The target is a DNA binding domain-containing protein of the excisionase family, from Bradyrhizobium.

Target sequence: MTKQEIEELLSKPAITPDQLLRSQILPIGRNTIYDAISSGELASMKVGKKKLILTAPLRKQLGI

Starting binder: SEREEIAAIGERIGEQNIELFRLINEDPDAEERRKNARLLLDAFRGQVEFPFAKYPGSKRARRFKERVVAAIKDYIDRPGKAELDALIAALRSI

Structure prediction before any mutation:
């Protein structure tokens, strides 16, 4: 993924776990993403049964 | 042009947020809708910080941000259909 594609993705207010996985911004697998959501290591919101990852806290964690 | 770029930024931000507020409004639990709307308010404030930074004196960008923040706060206070409709209108108001 290019720097421009990463910037465009992280410009959204929230992204899905699949979007984060496919982006390879973090070199981690699906199970690790969901574990991090559950532990609070990835800031998220719950909407019904879905989880969305909040991009502003993610950008702070990554220093971007 | 500056005018066209501001419009494009606002339209993209508006549509992204409309999608999310419609999604949270599907939850029948008003307290969950409030909780999620508070998260989206914070997300919106972060989202508008950089794209409009090129145009710091723009009244259009400032008014858009102010209208949306006010509408999100109204939805948090009363997360009902009328408040969602007003919020969608604000998100389209660039």
């Amino acid at each position: 993924m290019t720097k421009q594609e990463i910037e465009e993705l992280l410009s959204k207010p929230a992204i899905t776990p699949d979007q984060l996985l496919r982006s390879q911004i973090l070199p981690i697998g699906r199970n690790t993403i969901y574990d991090a959501i559950s532990s609070g290591e990835l800031a998220s919101m719950k909407v019904g049964k879905k989880k969305l990852i909040l991009t502003a806290p993610l950008r702070k964690q990554l220093g971007i | 042009s500056e005018r066209e770029e501001i419009a494009a930024i606002g339209e993209r931000i508006g549509e992204q947020n409309i999608e999310l507020f419609r999604l949270i409004n599907e939850d029948p639990d008003a307290e969950e809708r409030r909780k999620n709307a508070r998260l989206l308010l914070d997300a919106f404030r972060g989202q508008v910080e950089f794209p409009f930074a090129k145009y710091p004196g723009s009244k259009r960008a400032r008014r858009f941000k102010e209208r949306v923040v006010a509408a999100i706060k109204d939805y948090i206070d009363r997360p009902g259909k009328a408040e969602l409709d007003a919020l969608i209108a604000a998100l389209r108001s660039i």

None of these binders has been made or tested, so every structure and every effect on binding is a prediction.

## Positions 27 and 47

In the binder, Asp27 sits in a loop and grazes the target's Gly48, while Gln47, on helix 2, hydrogen-bonds to the backbone of target Ser11 and rests against Pro13. What happens with D27S/Q47E?

The predicted effect is negative, and the starting design remains the incumbent. No reliable pose emerges. Glutamate has glutamine's shape but cannot donate a hydrogen bond, which may matter against a backbone, although either mutation could be responsible.

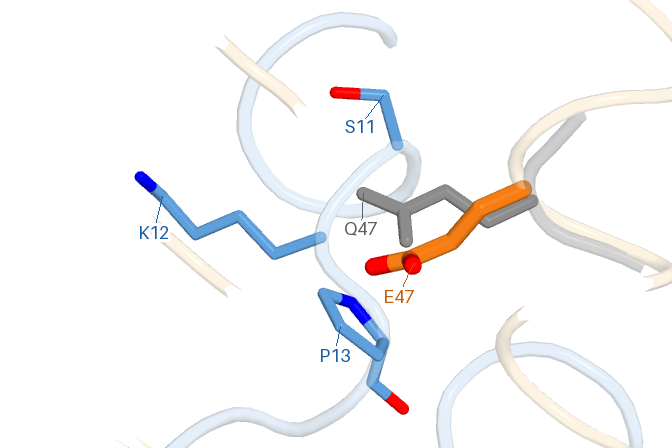
Q47E, laid onto the earlier design's pose near Ser11, Lys12 and Pro13, with the old side chain gray, the new one orange and target residues blue. In every panel, a dashed line is a polar contact in that particular model; some don't hold up in repeat predictions, and the text doesn't count them.

## Position 12

Arg12, on the binder's first helix, only brushes target Ser11. What does an aromatic ring do here, in R12Y?

It is predicted to weaken binding. Tyrosine skims the target's Glu8, Ser11 and Lys12 without settling against any of them. This polar patch probably offers a ring little to pack on.

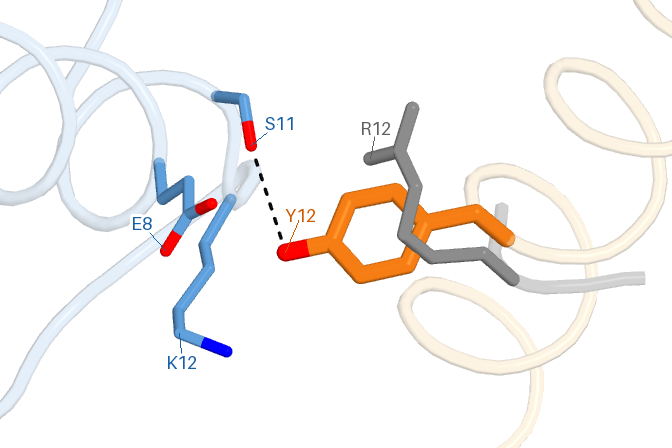
R12Y beside the target's Glu8, Ser11 and Lys12.

## Positions 23 and 24

Leu23 and Ile24 of helix 1 both lean on Val47, in a strand of the target. How does L23W/I24V fare, with one enlarged and the other trimmed?

The modelled interface deteriorates sharply, and the binder can no longer be placed with confidence. Tryptophan may crowd Val47, or valine may fall short of it; this design cannot separate the two.

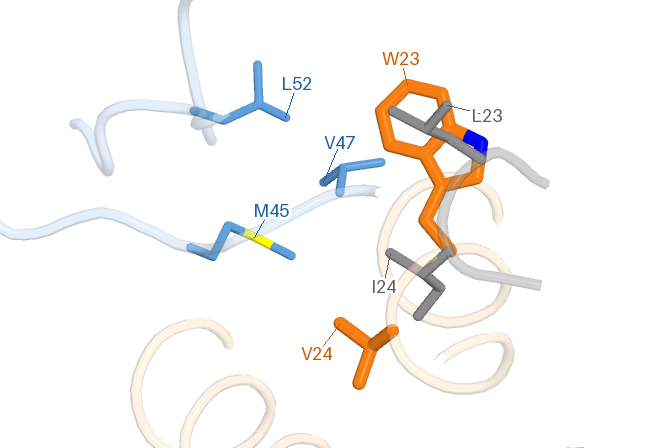
L23W/I24V with the target's Met45, Val47 and Leu52.

## Positions 39 and 43

On helix 2, Leu39 lies against target Met45 and Ala43 just reaches Pro13. What follows from placing phenylalanine at both, as L39F/A43F?

The predicted effect is strongly negative, with no dependable pose. A likely reading is that the helix lies too close to the target to accommodate one or both rings.

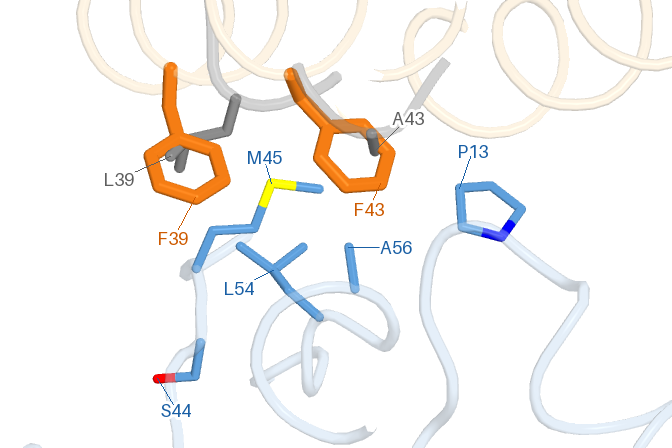
L39F/A43F among the target's Pro13, Ser44, Met45, Leu54 and Ala56.

## Position 24

Now consider the binder's Ile24 alone, in its place against target Val47. What does the equally hydrophobic methionine of I24M do?

The mutation is predicted to weaken binding. Met24 packs against the target's Met45 instead of Val47. Hydrophobicity alone seems insufficient, and the compact, branched isoleucine probably fits better than a flexible chain.

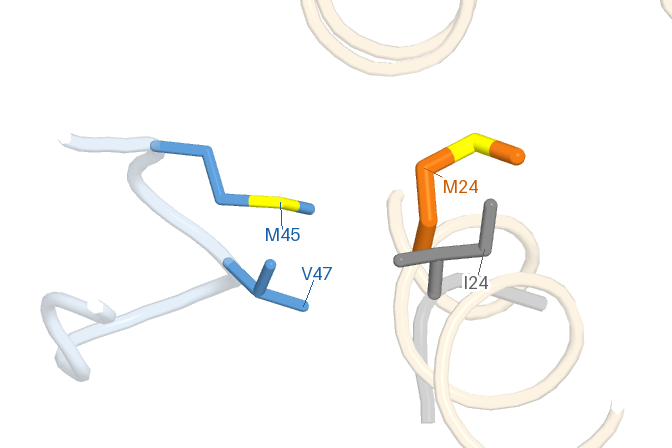
I24M near the target's Met45 and Val47.

## Positions 36 and 40

Asn36 and Leu40 of helix 2 both contact target Met45, and Asn36 also hydrogen-bonds to the backbone of Lys46. How much do the chemically conservative mutations N36Q/L40I matter?

The modelled interface deteriorates badly, leaving no trustworthy pose. Glutamine's extra carbon could carry the amide past its backbone partner, while isoleucine branches closer to the helix than leucine does. Either might spoil a close fit.

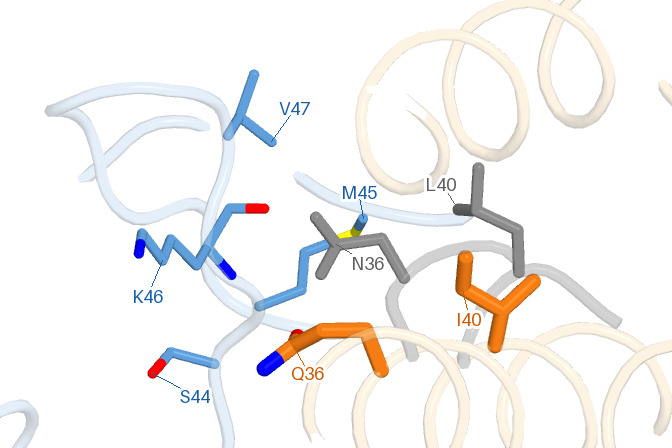
N36Q/L40I along the target strand from Ser44 to Val47.

## Positions 23 and 40

The binder's Leu23 touches target Val47, and its Leu40 touches Met45. What comes of exchanging both leucines in L23I/L40S?

The predicted effect is negative. Ile23 still meets Val47, but Ser40 hardly reaches Met45, and the binder's Ile24 shifts from Val47 to Met45. Lost hydrophobic cover at position 40 is a plausible cause, though it is not tested alone.

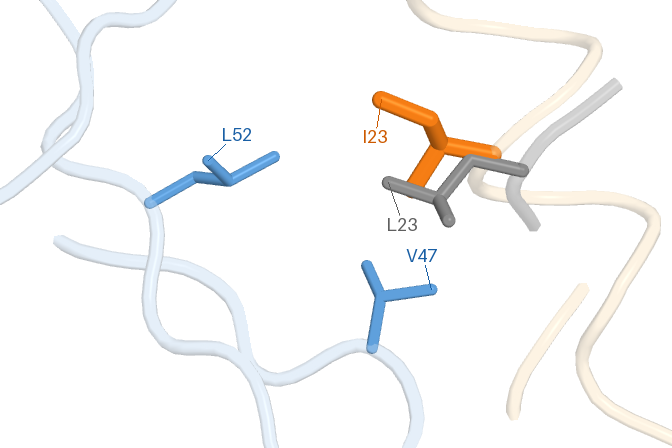
L23I beside the target's Val47 and Leu52.

## Positions 12 and 43

The binder's Arg12 and Ala43 make only glancing contact, with target Ser11 and Pro13 respectively. What happens when R12A/A43G shortens both?

This design is predicted to weaken binding. Neither new residue keeps a steady contact with the target. Light contacts may count for something, and glycine may also loosen helix 2.

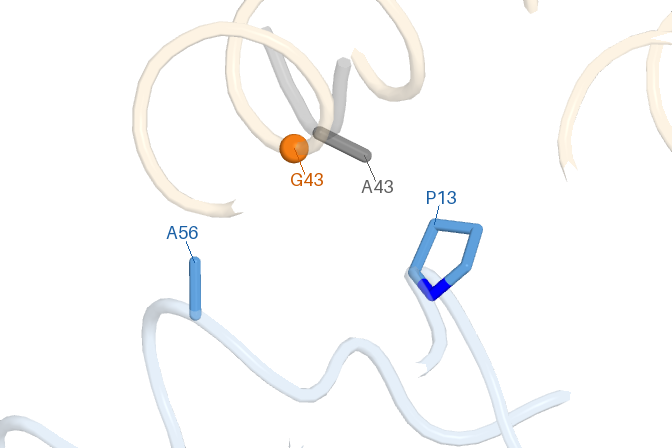
A43G near the target's Pro13 and Ala56.

## Positions 47 and 49

Binder Gln47 bonds to the backbone of target Ser11 and lies on Pro13, whereas nearby Glu49 has no lasting target contact. Where does Q47N/E49R lead?

The modelled interface deteriorates, and the pose becomes uncertain. Asparagine retains the amide but may be too short to deliver it. Both substitutions for Gln47 have now accompanied a loss, which suggests that it matters, though each came with a second mutation.

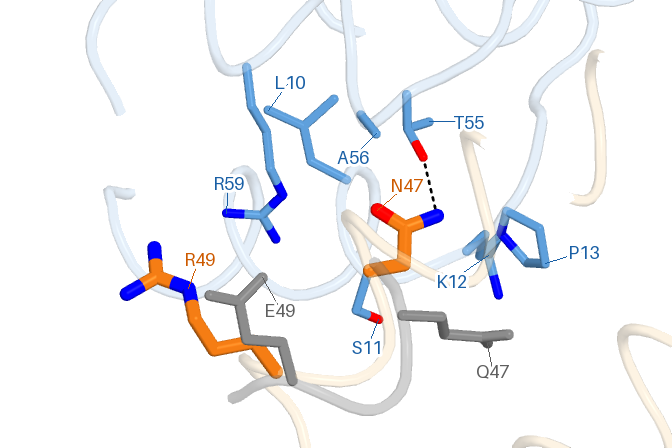
Q47N/E49R with target residues including Ser11, Pro13, Ala56 and Arg59.

## Position 50

Phe50, on the binder's second helix, makes no steady contact with the target. What is the effect of a long, positive side chain, F50R?

It is predicted to strengthen binding, and this design becomes the incumbent. Arg50 forms a salt bridge with target Glu7, while also approaching the like-charged Arg59. Presumably the attraction outweighs the repulsion, though removing the phenylalanine could contribute too.

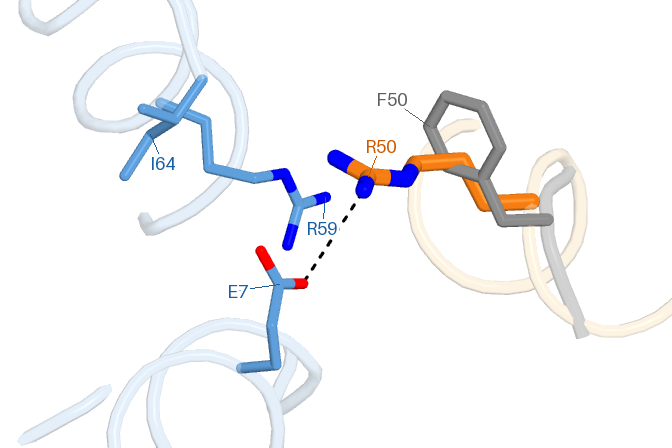
F50R with the target's Glu7, Arg59 and Ile64.

## Positions 16 and 56

In the incumbent, Gln16 of helix 1 packs against target Lys12, and the loop residue Pro56 has no steady target contact. What should we expect from Q16L/P56A?

The predicted effect is heavily negative, and no convincing pose is found. Leucine removes a polar group beside a lysine, while alanine may relax the binder's loop. This pair alone cannot tell us which matters.

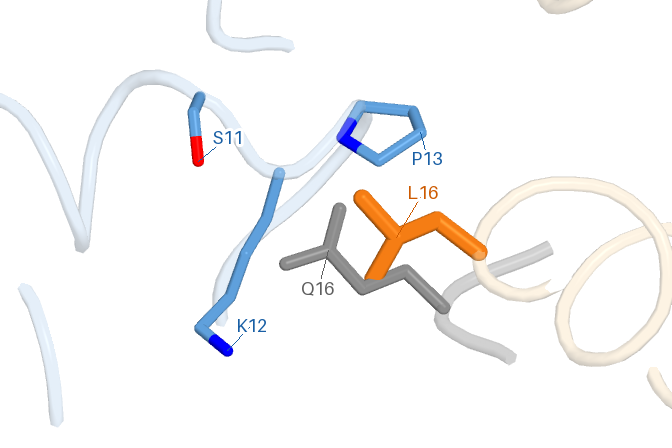
Q16L beside the target's Ser11, Lys12 and Pro13.

## Positions 16 and 20

Gln16 and Leu20, a turn apart on helix 1, rest on the target's Lys12 and Pro13 respectively. How does the binder respond to Q16A/L20A?

The modelled interface deteriorates severely. Both alanines keep their partners, but the surroundings rearrange: binder Leu23 and Ile24 leave Val47, and Ala43 leaves Pro13. The binder's Glu19 gains a salt bridge to Lys12, Asp27 a hydrogen bond to the Gly48 backbone, and Leu40 a contact with Pro13. The smaller side chains seem to let the binder shift, and the new contacts do not make up for it.

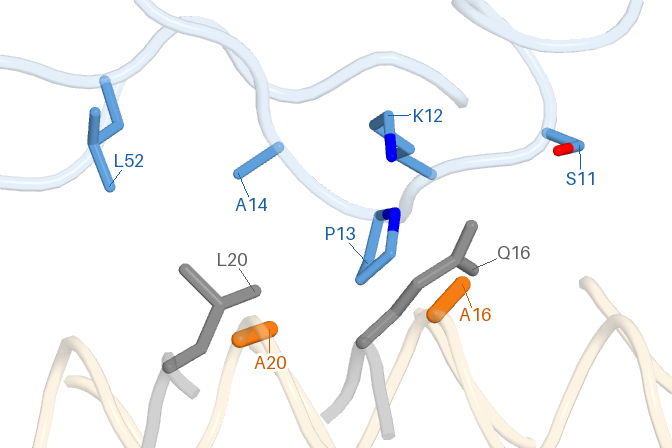
Q16A/L20A with the target's Ser11 to Ala14 and Leu52.

## Position 86

Ala86 belongs to the binder's fourth helix and has no steady contact with the target. What does A86R change?

The predicted effect is neutral, so the incumbent stays. Arginine finds no partner either, probably because this position is too far from the interface.

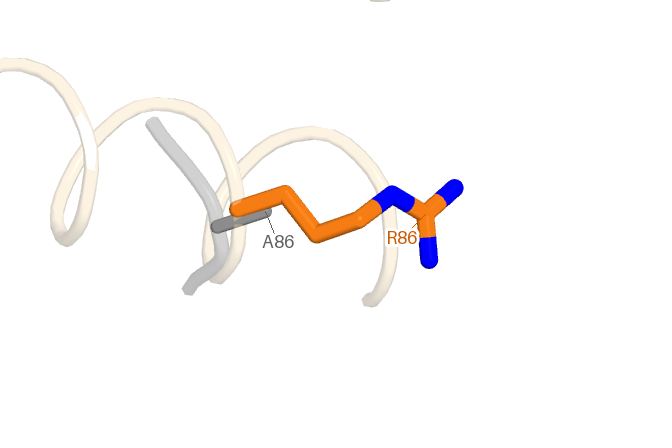
A86R, with no target residue close enough to be drawn.

## Positions 20 and 40

The binder's Leu20 covers target Pro13, and its Leu40 covers Met45. What happens with the polar replacements L20E/L40H?

They are predicted to weaken binding greatly, and the binder has no assured placement. Burying glutamate or histidine against nonpolar side chains would cost interactions with water and return little, a likely explanation even if the shares are unknown.

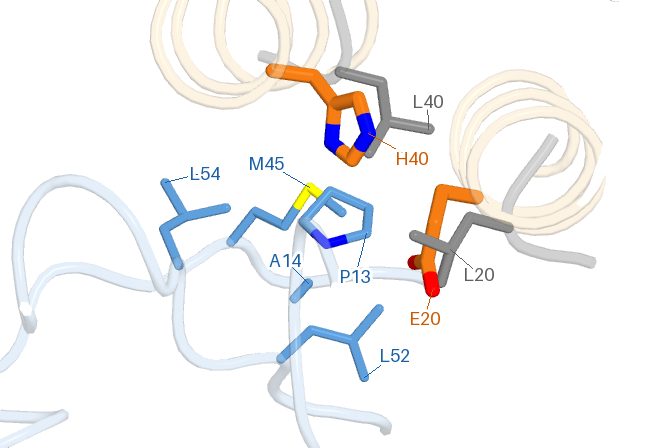
L20E/L40H among the target's Pro13, Ala14, Met45, Leu52 and Leu54.

## Positions 23 and 30

Leu23 of the binder packs against target Val47, while Ala30, at the start of helix 2, has no steady target contact. How does L23E/A30P compare with the incumbent?

The modelled interface improves, and both mutations carry forward in a new incumbent. Glu23 keeps the Val47 contact and adds a salt bridge to target Lys50, although the binder's Arg50 loses its bridge to Glu7. Glutamate probably suits this spot because its carbon stem can pack while its tip reaches a charge. Pro30 makes no steady contact but might stabilize the start of the helix, so credit cannot go to either alone.

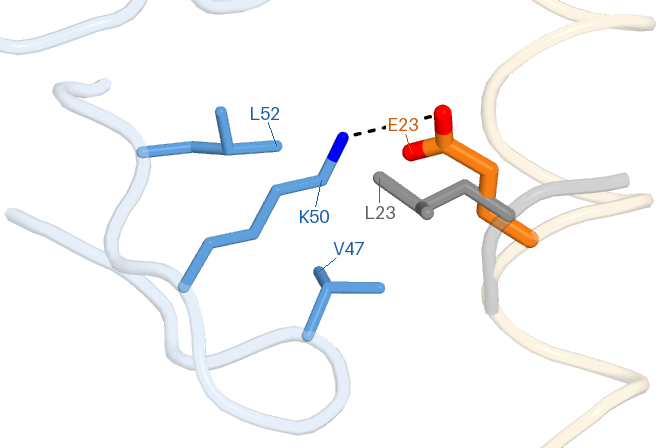
L23E with the target's Val47, Lys50 and Leu52.

## Position 16

Binder Gln16 still lies against target Lys12. What does Q16L do by itself, in this new background?

Its predicted effect is strongly negative. Leu16 keeps the Lys12 contact, and the binder's Ile24 picks up Met45. The binder's Arg12 gains a salt bridge to Glu8 but also comes near the positive Lys12. Position 16 seems to want a polar tip, and leucine could account for the earlier Q16L/P56A result as well.

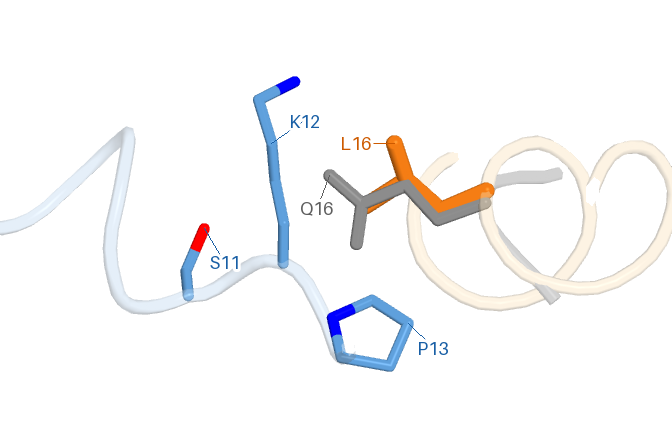
Q16L near the target's Ser11, Lys12 and Pro13.

## Positions 46 and 64

Gly46, within the binder's second helix, grazes target Ala56, and Phe64, on helix 3, has no steady target contact. What comes of enlarging both with G46A/F64W?

The pair is predicted to strengthen binding, and this design takes over as the incumbent. Ala46 still only grazes Ala56 and Trp64 gains no target partner, so the contacts do not explain the result. Alanine favors a helix more than glycine does, and tryptophan might improve the binder's own packing, but both are conjectures.

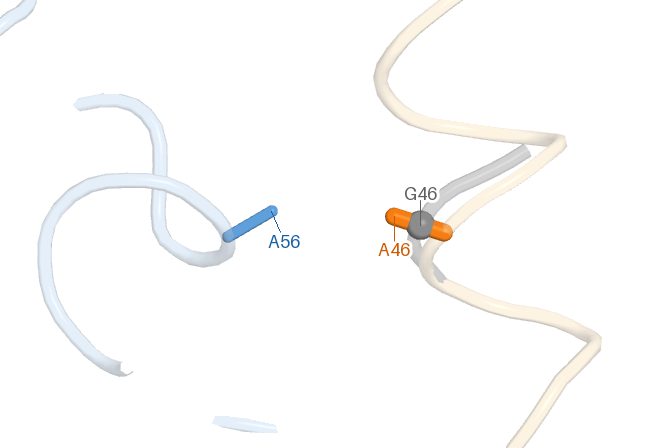
G46A beside the target's Ala56.

## Position 16 and charge

In the present incumbent, Gln16 lightly touches the target's Ser11, Lys12 and Pro13. What does a negative charge do here, in Q16E?

The modelled interface is essentially unchanged in quality, and the incumbent keeps its glutamine. Glu16 forms a salt bridge with Lys12, but an exposed ion pair may barely repay the water it displaces. Glutamate preserves glutamine's length and polarity, which may be why it is tolerated where leucine is not.

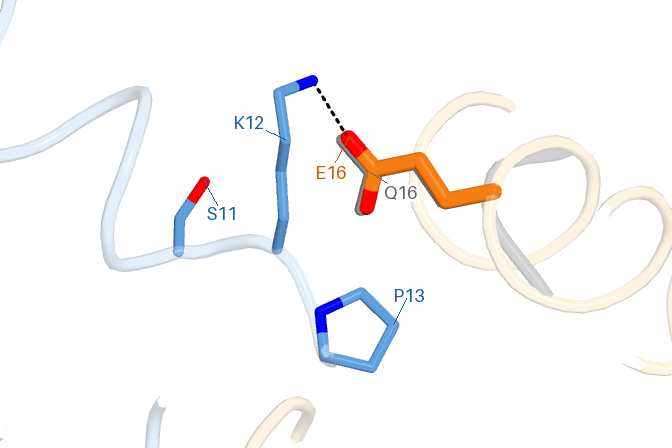
Q16E with the target's Ser11, Lys12 and Pro13.

## Positions 16 and 36

Binder Gln16 skims target Ser11, Lys12 and Pro13, while Asn36 packs against Met45 and bonds to the Lys46 backbone. How do the aromatics of Q16Y/N36W fare?

The predicted effect is severely negative, with no credible pose. Tryptophan is unlikely to reproduce asparagine's short backbone bond, and tyrosine may be too bulky beside the target's loop. Either could be enough.

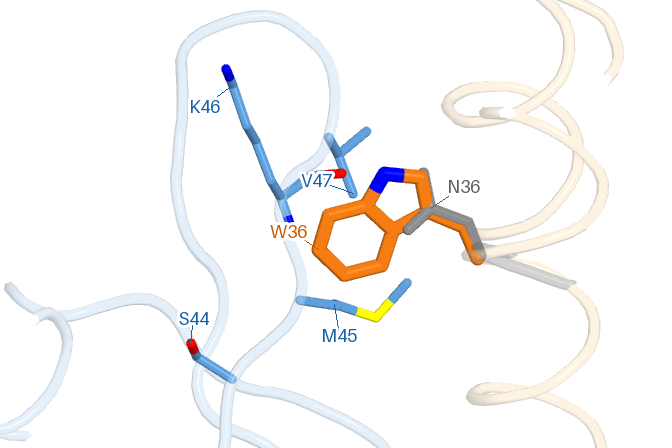
N36W, laid onto the earlier design's pose, along the target's Ser44 to Val47.

## What the target wants

The best design carries L23E/A30P/G46A/F50R/F64W. It has a confidently modelled interface and is predicted to bind far better than the start.

Its sequence: SEREEIAAIGERIGEQNIELFREINEDPDPEERRKNARLLLDAFRAQVERPFAKYPGSKRARRWKERVVAAIKDYIDRPGKAELDALIAALRSI

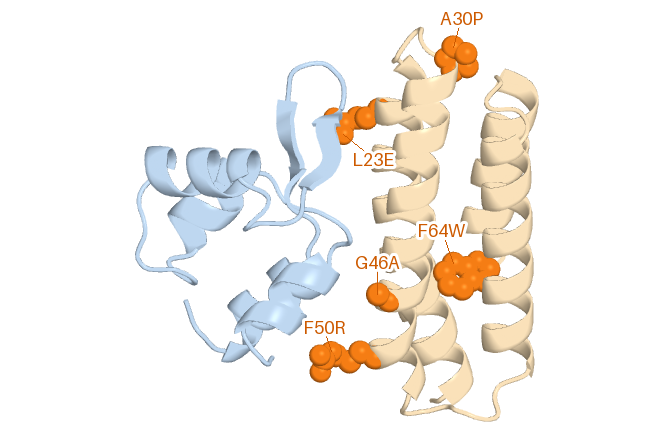
The final complex, with the target pale blue, the binder pale orange and side chains that differ from the start as orange spheres.

The predictions favor a binder whose first two helices cover the target's Pro13, Met45 and Val47 with closely fitted nonpolar side chains: Leu20 and the small Ala43 on Pro13, Leu39 and Leu40 on Met45, and Ile24 on Val47. They also favor keeping the amides that reach the target's backbone, Asn36 to Lys46 and Gln47 to Ser11. Much of this evidence comes from paired mutations, so individual contributions remain uncertain.

Around that core, polar residues are preferred: glutamine or glutamate at binder position 16, glutamate at 23 facing target Lys50, and arginine at 50. That arginine ends up near target Arg59 without its bridge to Glu7, so its lasting role is unclear. Pro30, Ala46 and Trp64 belong to improved designs, possibly by supporting the binder's own structure.

The predictions argue against aromatic bulk at the contact positions tried, against shrinking the core leucines or making them polar, against changing the length of the backbone-binding amides, and against leucine at position 16. An added salt bridge is no guarantee of better predicted binding, especially when the packing around it shifts.